# Fitting a nanobody to the toxin RelE

How does one small protein grip a strand, a cluster of aromatic rings and a polar helix at once? Strand edges offer backbone hydrogen bonds, rings offer greasy surface, and polar side chains need partners to replace the water they lose. This site on RelE, an addiction module toxin from a candidate bacterial phylum, has all three.

Every structure and effect here is computed by a prediction model, not measured.

Target: MKEKKFTIRFSNKAYHSFKRILQEWQHRVEEAISSLAQSPFYGKKMWGKFQAKRHLRVWPYRIIYEVKEKENLIYILNIAQRRSIGYKCFF

Starting nanobody, our first running best: QVQLQESGGGLVQPGGSLRLSCAASGSISGVFRMGWYRQAPGKQRELVAAIRVSGSTNYADSVKGRFTISRDNAKNTVYLQMNSLKPEDTAVYYCTALVADDQAIYWGQGTQVTVSS

Co-folded model of the target and the binder:
């Protein structure tokens, strides 16, 4: 059975953050993001006012994203390094 | 929209070679990174090789020394030369491109590579 094919797009914030990641870590982050195309709901749901959003951990980074199911779209909202950014900066 | 078309897959004996090609077409400008992923039945998709606009490359440990990625910028085409193929290289190989202007990752439909006696 063929799986649904999701496209992946970055917000401006997430894209700029992605480009600033050191090259040795960029491929791990990209690989994890790309794997979401086949498993969009793999990331854990966020709580509180962020319930529509999900996060995926790729040490040392955290990727915040939404699944826009009607559009077959995974929208990457933010990529942040936990140790360098407090929780308020994630959102 | 960007379209990716893979070619060059097939059946080959262990120790053999294949050359995969992936041509990008459409409104493609500022391609940041092109590369290849593969997925064997029952396994997770994994990075095989990638090449950035800068020319720097990245390879999975399992293919280093056997596979070579290269890029023809004039044709917006990426190649994967696969030498010394092993049965564990059997998978569907997917071309991918990260297009800067779109801030998006695109995928091809995949090409089957089978390494078997």
């Amino acid at each position: 059975m063929k799986e649904k094919k999701f496209t992946i797009r970055f917000s401006n914030k997430a894209y700029h953050s992605f480009k600033r990641i050191l090259q040795e870590w960029q491929h791990r982050v990209e690989e994890a993001i790309s794997s979401l195309a086949q498993s969009p709901f793999y990331g854990k749901k966020m709580w509180g006012k962020f319930q529509a959003k999900r996060h995926l951990r790729v040490w040392p980074y955290r990727i915040i994203y939404e699944v826009k199911e009607k559009e077959n779209l995974i929208y990457i909202l933010n990529i942040a390094q936990r140790r360098s950014i407090g929780y308020k900066c994630f959102f | 929209q960007v379209q990716l078309q893979e070619s060059g897959g097939g059946l080959v004996q262990p120790g053999g070679s294949l050359r995969l090609s992936c041509a990008a077409s459409g409104s493609i400008s500022g391609v940041f990174r092109m590369g290849w992923y593969r997925q064997a039945p029952g396994k997770q998709r994994e990075l095989v090789a990638a090449i950035r606009v800068s020319g720097s490359t990245n390879y999975a440990d399992s293919v280093k020394g056997r596979f070579t990625i290269s890029r023809d910028n004039a044709k917006n085409t990426v190649y994967l030369q696969m030498n010394s193929l092993k049965p564990e290289d059997t998978a569907v190989y997917y071309c991918t491109a990260l297009v800067a202007d779109d801030q998006a990752i695109y995928w091809g439909q995949g090409t089957q590579v089978t390494v078997s006696s």

Numbering is sequential along each chain, and all changes are in the binder.

## 1. F32I, L98M and A104L

Problem: Which is predicted to bind more tightly, this design or the running best?

Solution: The running best. Its F32 (CDR1) touches target F18, while in CDR3, L98 nestles against target F10, Y15 and F18, and A104 meets target R9. The variant cannot be placed confidently. All three replacements are greasy, so shape may be the trouble.

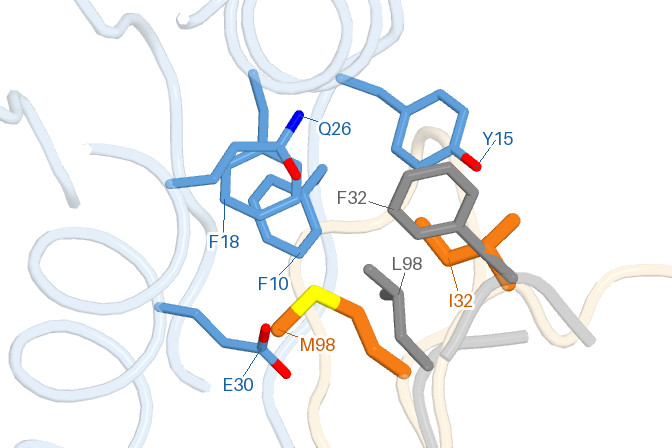
L98M and F32I overlaid on the earlier pose near target F10, Y15 and F18, with old side chains gray, new ones orange and target residues blue. Here and below, any dashes link polar atoms that lie close in one sampled model; a bond that most other predictions lack is treated as absent in the text.

## 2. R33E and Y106L

Problem: With these changes, would we expect a poorer binder?

Solution: Yes, a poorer one, with no reliable pose. Binder R33 in CDR1 forms a salt bridge with target E30, and glutamate would probably repel that partner. Binder Y106 only grazes target R9.

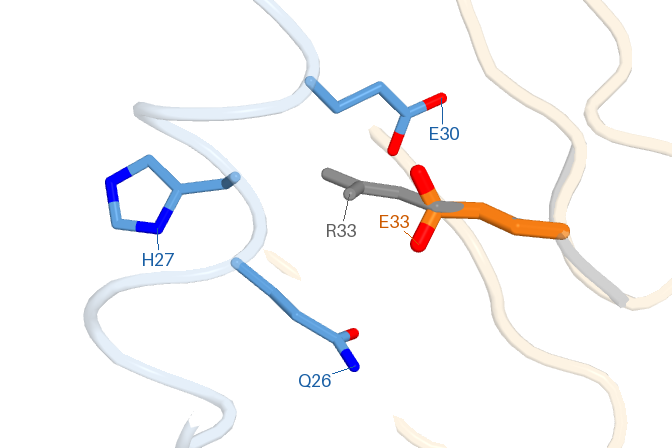
R33E overlaid on the earlier pose beside target Q26, H27 and E30.

## 3. A100L and Y106W

Problem: Would swapping these in be a predicted upgrade?

Solution: No, a downgrade. Both CDR3 positions are peripheral, with A100 brushing target Y15 and Y106 target R9. The bulkier variant has no dependable pose, and the contacts don't explain why.

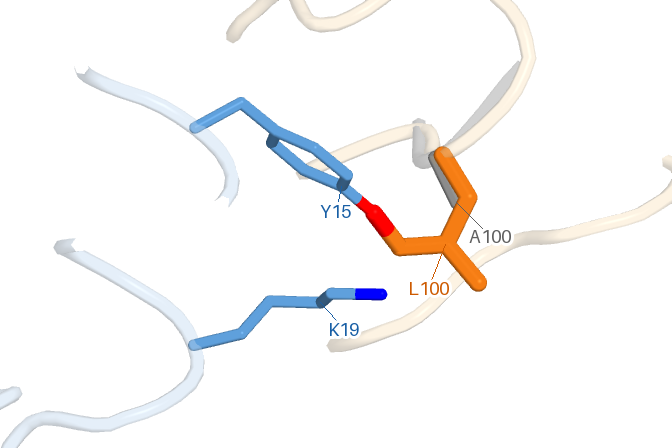
A100L near target Y15 and K19.

## 4. F32Y, N58S and I105L

Problem: Does this design or the running best have the tighter predicted binding?

Solution: This design, by far, and all three changes carry forward. Binder Y32 keeps target F18, reaches K19 and Q26, and hydrogen-bonds to Q26 and the K19 backbone. In CDR2, S58 adds a hydrogen bond to target H27. L105 keeps the backbone pairing with target I8 and also touches E30. Binder R33 gains hydrogen bonds to target Q23 and Q26. A richer polar network plausibly helps, though no single change can claim the credit.

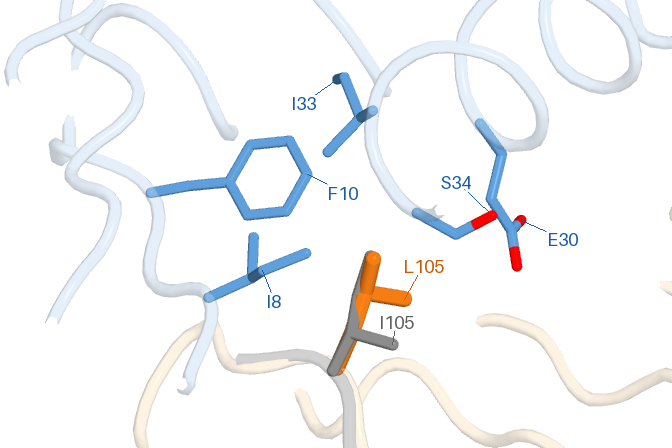
I105L among target I8, F10, E30, I33 and S34.

## 5. Y59L, D102E and L105D

Problem: Suppose these were present. Would predicted binding suffer?

Solution: Yes, badly, and the pose becomes uncertain. Aspartate replaces binder L105 beside greasy target I8 and F10 and acidic E30, a likely mismatch on both counts. D102E lengthens a partner of target R9, while binder Y59 only skims target H27.

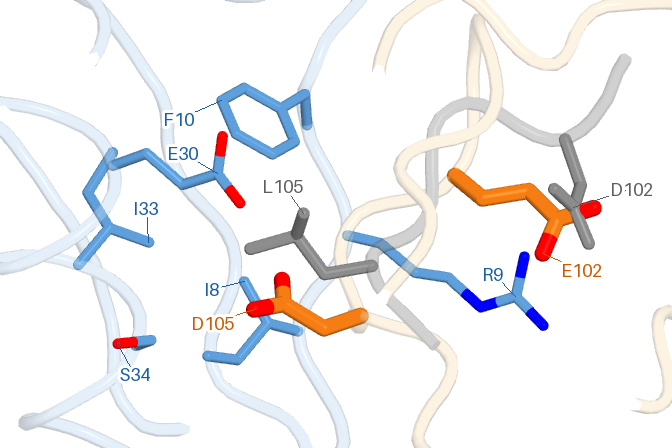
L105D and D102E overlaid on the earlier pose near target I8, R9, F10 and E30.

## 6. S54D and Q103R

Problem: Is this pair an upgrade for modelled binding?

Solution: Yes, and both join the running best. Binder R103 preserves glutamine's hydrogen bonds to the target F10 backbone while spreading its long side chain across F10, S11, N12 and Y15. Position 54 in CDR2 has no lasting contact either way, so arginine is the likelier contributor.

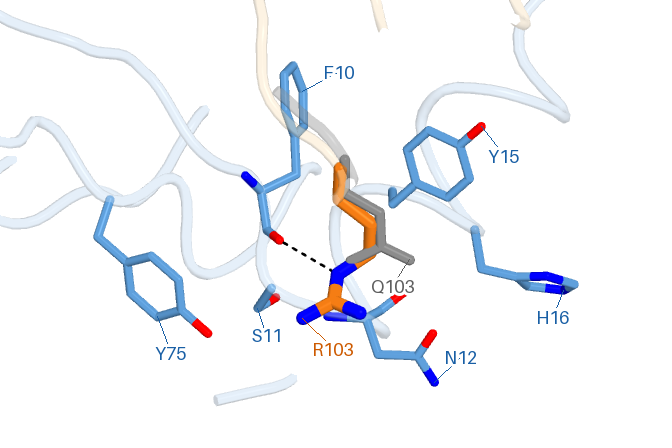
Q103R beside target F10, S11, N12 and Y15.

## 7. R52H and S56L

Problem: Compared with the running best, which way does predicted binding move?

Solution: Neither way; they look equivalent, so the running best stays. Binder H52 keeps arginine's hydrogen bonds to target Q23 and Q26 but loses the one to the I21 backbone. L56 gives up a backbone-mediated bond to target Q23. This part of CDR2 seems tolerant.

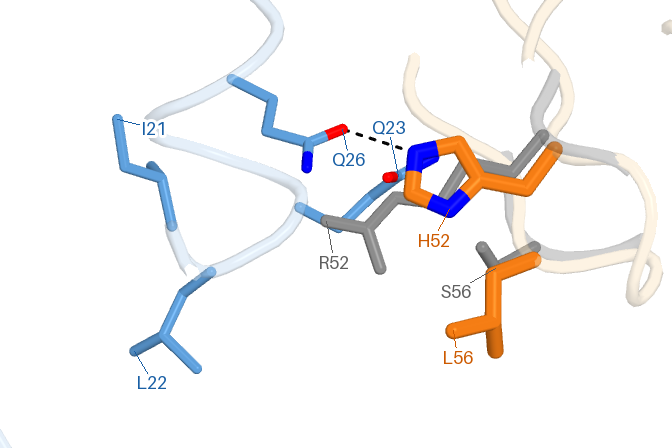
R52H and S56L near target I21, Q23 and Q26.

## 8. L98F and A104V

Problem: Would these make a poorer binder in the model?

Solution: Yes. Binder F98 meets the same three target rings as leucine, and V104 adds target T7. However, binder R33 loses target F18 and its hydrogen bond to Q23. Perhaps the larger ring crowds CDR1.

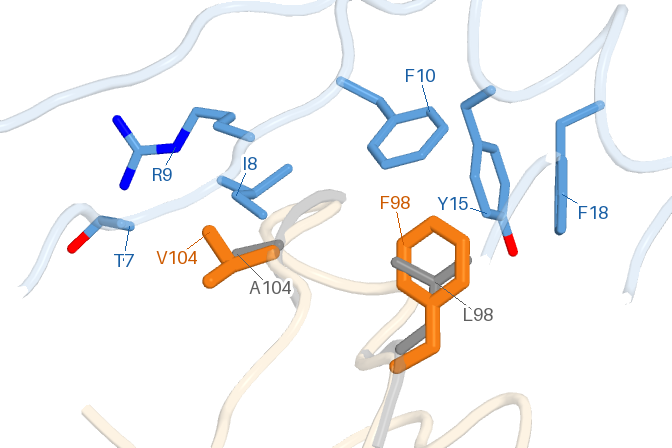
L98F and A104V with target T7, R9, F10, Y15 and F18.

## 9. A50Q, T57R and A100M

Problem: Swap these in. Should we expect an upgrade?

Solution: No, a steep downgrade. Binder M100 gains a firmer contact with target Y15, but in CDR2, Q50 and R57 trade glancing contacts with target Q23 for very little. Binder Y32 loses its close fit with target F18 and Q26, suggesting that the added bulk shifts the interface.

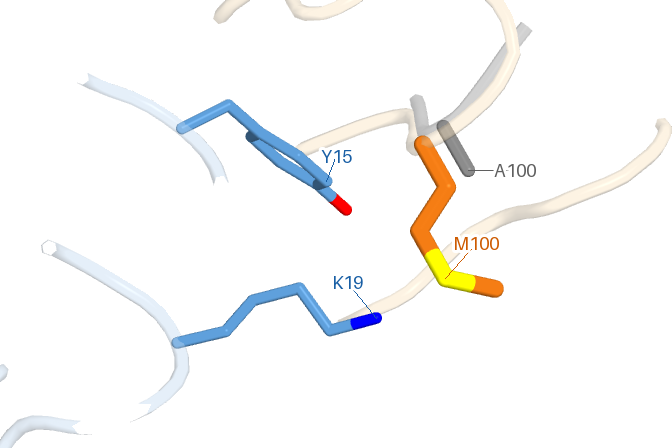
A100M near target Y15 and K19.

## 10. Y59N, R103F and L105P

Problem: Which should bind more tightly, this design or the running best?

Solution: The running best, by a wide predicted margin; the variant finds no convincing pose. Binder R103 and L105 pair backbone to backbone with target F10 and I8. Proline lacks an amide hydrogen and probably disrupts that pairing, though the other changes may contribute.

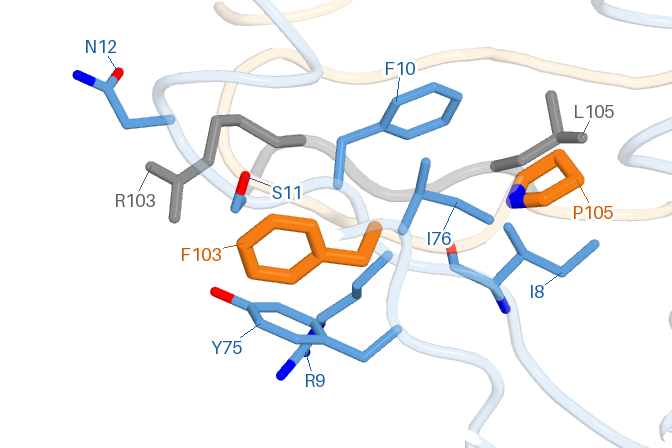
R103F and L105P overlaid on the earlier pose along target I8 to N12.

## 11. Y32S and D102R

Problem: Would predicted binding be poorer with this pair?

Solution: Yes, much poorer. Binder S32 keeps a hydroxyl but loses tyrosine's contacts with target F18, K19 and Q26, presumably for lack of reach. D102R replaces a salt bridge to target R9 with a like charge that hardly meets it.

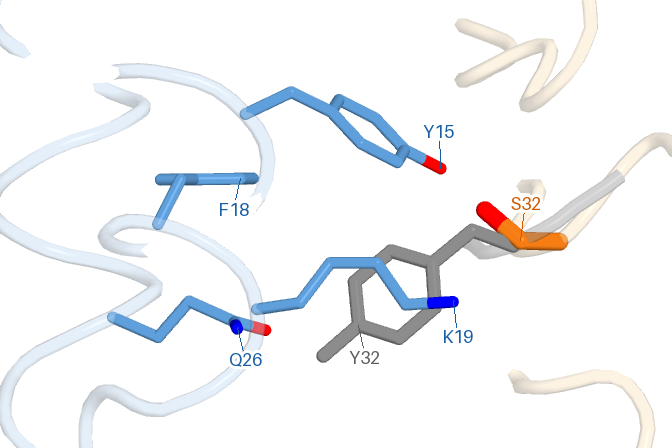
Y32S near target Y15, F18, K19 and Q26.

## 12. S58T and L98E

Problem: Would the model count these as an upgrade?

Solution: No, a large downgrade. Binder E98 gains a hydrogen bond to target Y15 and a salt bridge to K19 but abandons F10 and F18. Binder Y32 also loses target F18 and Q26, and T58 bonds to target Q23 instead of H27. The new polar contacts apparently cannot replace the hydrophobic ones.

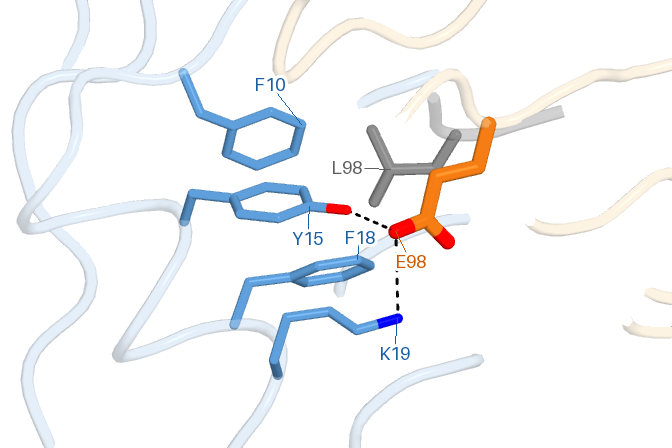
L98E among target F10, Y15, F18 and K19.

## 13. Y32N and L98I

Problem: Set against the running best, is this design predicted to bind more tightly?

Solution: No, the running best wins. Binder N32 retains only target K19, and I98 only target F18. Isoleucine is as greasy as leucine but branches earlier, which may leave target F10 and Y15 out of reach.

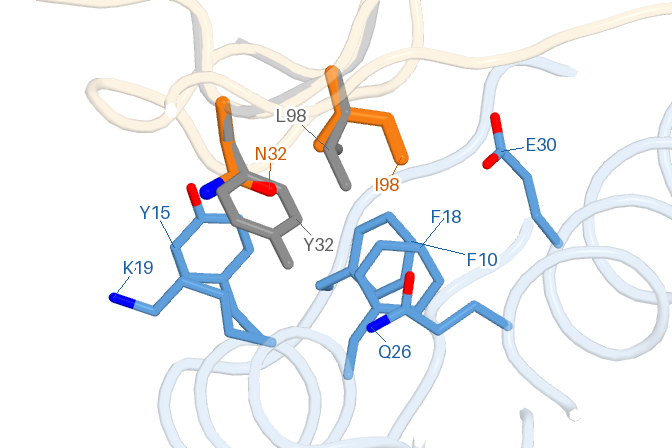
Y32N and L98I with target F10, Y15, F18, K19 and Q26.

## 14. S58N, R103S and L105W

Problem: Suppose these were present. Would we predict a poorer binder?

Solution: Yes, far poorer, without a trustworthy pose. Binder position 58 reverts to asparagine, which originally lacked serine's bond to target H27. S103 is probably too short to cover target F10 to N12, and W105 may be too large beside target I8.

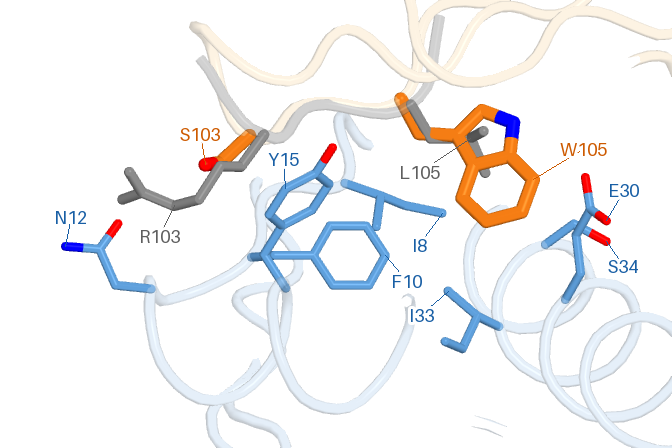
R103S and L105W near target I8, F10, N12, Y15 and E30.

## 15. R33W, S58N and A100I

Problem: Is this trio an expected upgrade?

Solution: No, a severe downgrade, and its placement is uncertain. Binder R33 hydrogen-bonds to target Q23 and Q26 and neutralizes E30, a combination tryptophan cannot supply. Losing S58 or enlarging A100 could also hurt.

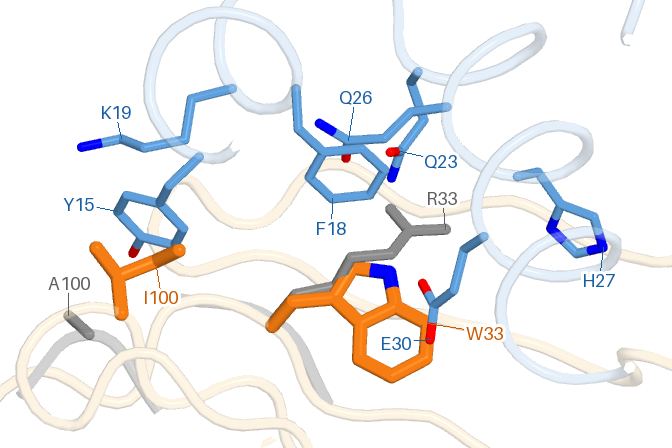
R33W and A100I overlaid on the earlier pose near target Y15, Q23, Q26 and E30.

## 16. S56A and A104I

Problem: Which has the tighter predicted grip, this design or the running best?

Solution: This design, and both changes stay. Binder A56 keeps the backbone-mediated bond to target Q23 and settles against that residue. I104 extends from target R9 to T7. Snugger packing may explain the gain, but valine also reaches T7 in design 8, which loses, so that contact is no guarantee.

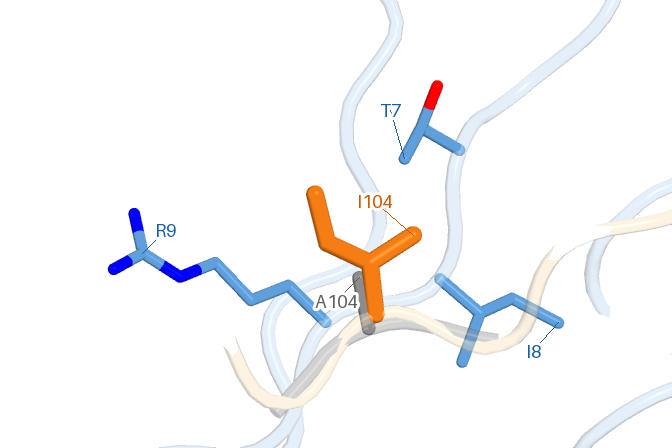
A104I beside target T7, I8 and R9.

## What this target wants

Design 16 is the overall best, with a confidently modelled interface and far better predicted binding than the start.

Final nanobody: QVQLQESGGGLVQPGGSLRLSCAASGSISGVYRMGWYRQAPGKQRELVAAIRVDGATSYADSVKGRFTISRDNAKNTVYLQMNSLKPEDTAVYYCTALVADDRILYWGQGTQVTVSS

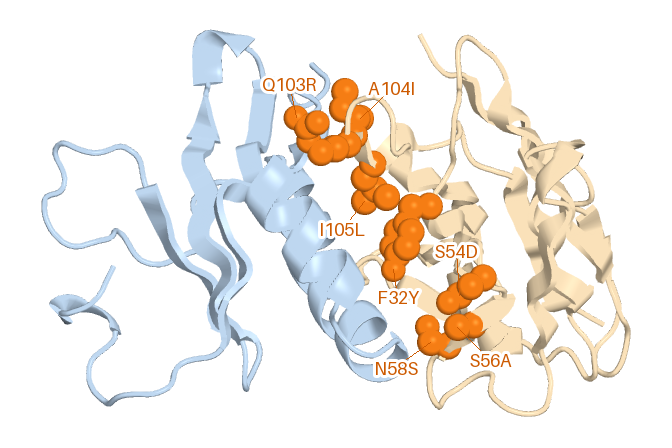
The final complex, with the target pale blue, the binder pale orange and changed side chains as orange spheres.

The predictions favor a CDR3 that pairs with the target strand through the backbones of binder R103 and L105. Alongside, they favor a long side chain at 103, isoleucine at 104 over target T7 and R9, and an acidic residue at 102 near R9.

The target's aromatic cluster, F10, Y15 and F18, appears best served by binder L98 and Y32, whose hydroxyl also reaches target Q26. On the polar helix, binder R33 engages target Q23, Q26 and E30, while small residues at 56 and 58 fit against Q23 and H27. Binder framework residues Y37, L47 and W107 extend the contact toward target E31 and S34.

The predictions argue against shrinking binder position 32, replacing R33 or L98, reversing the charge at 102, enlarging A100, or putting aspartate, proline or tryptophan at 105. Every design combines changes, so these single-position preferences remain inferences.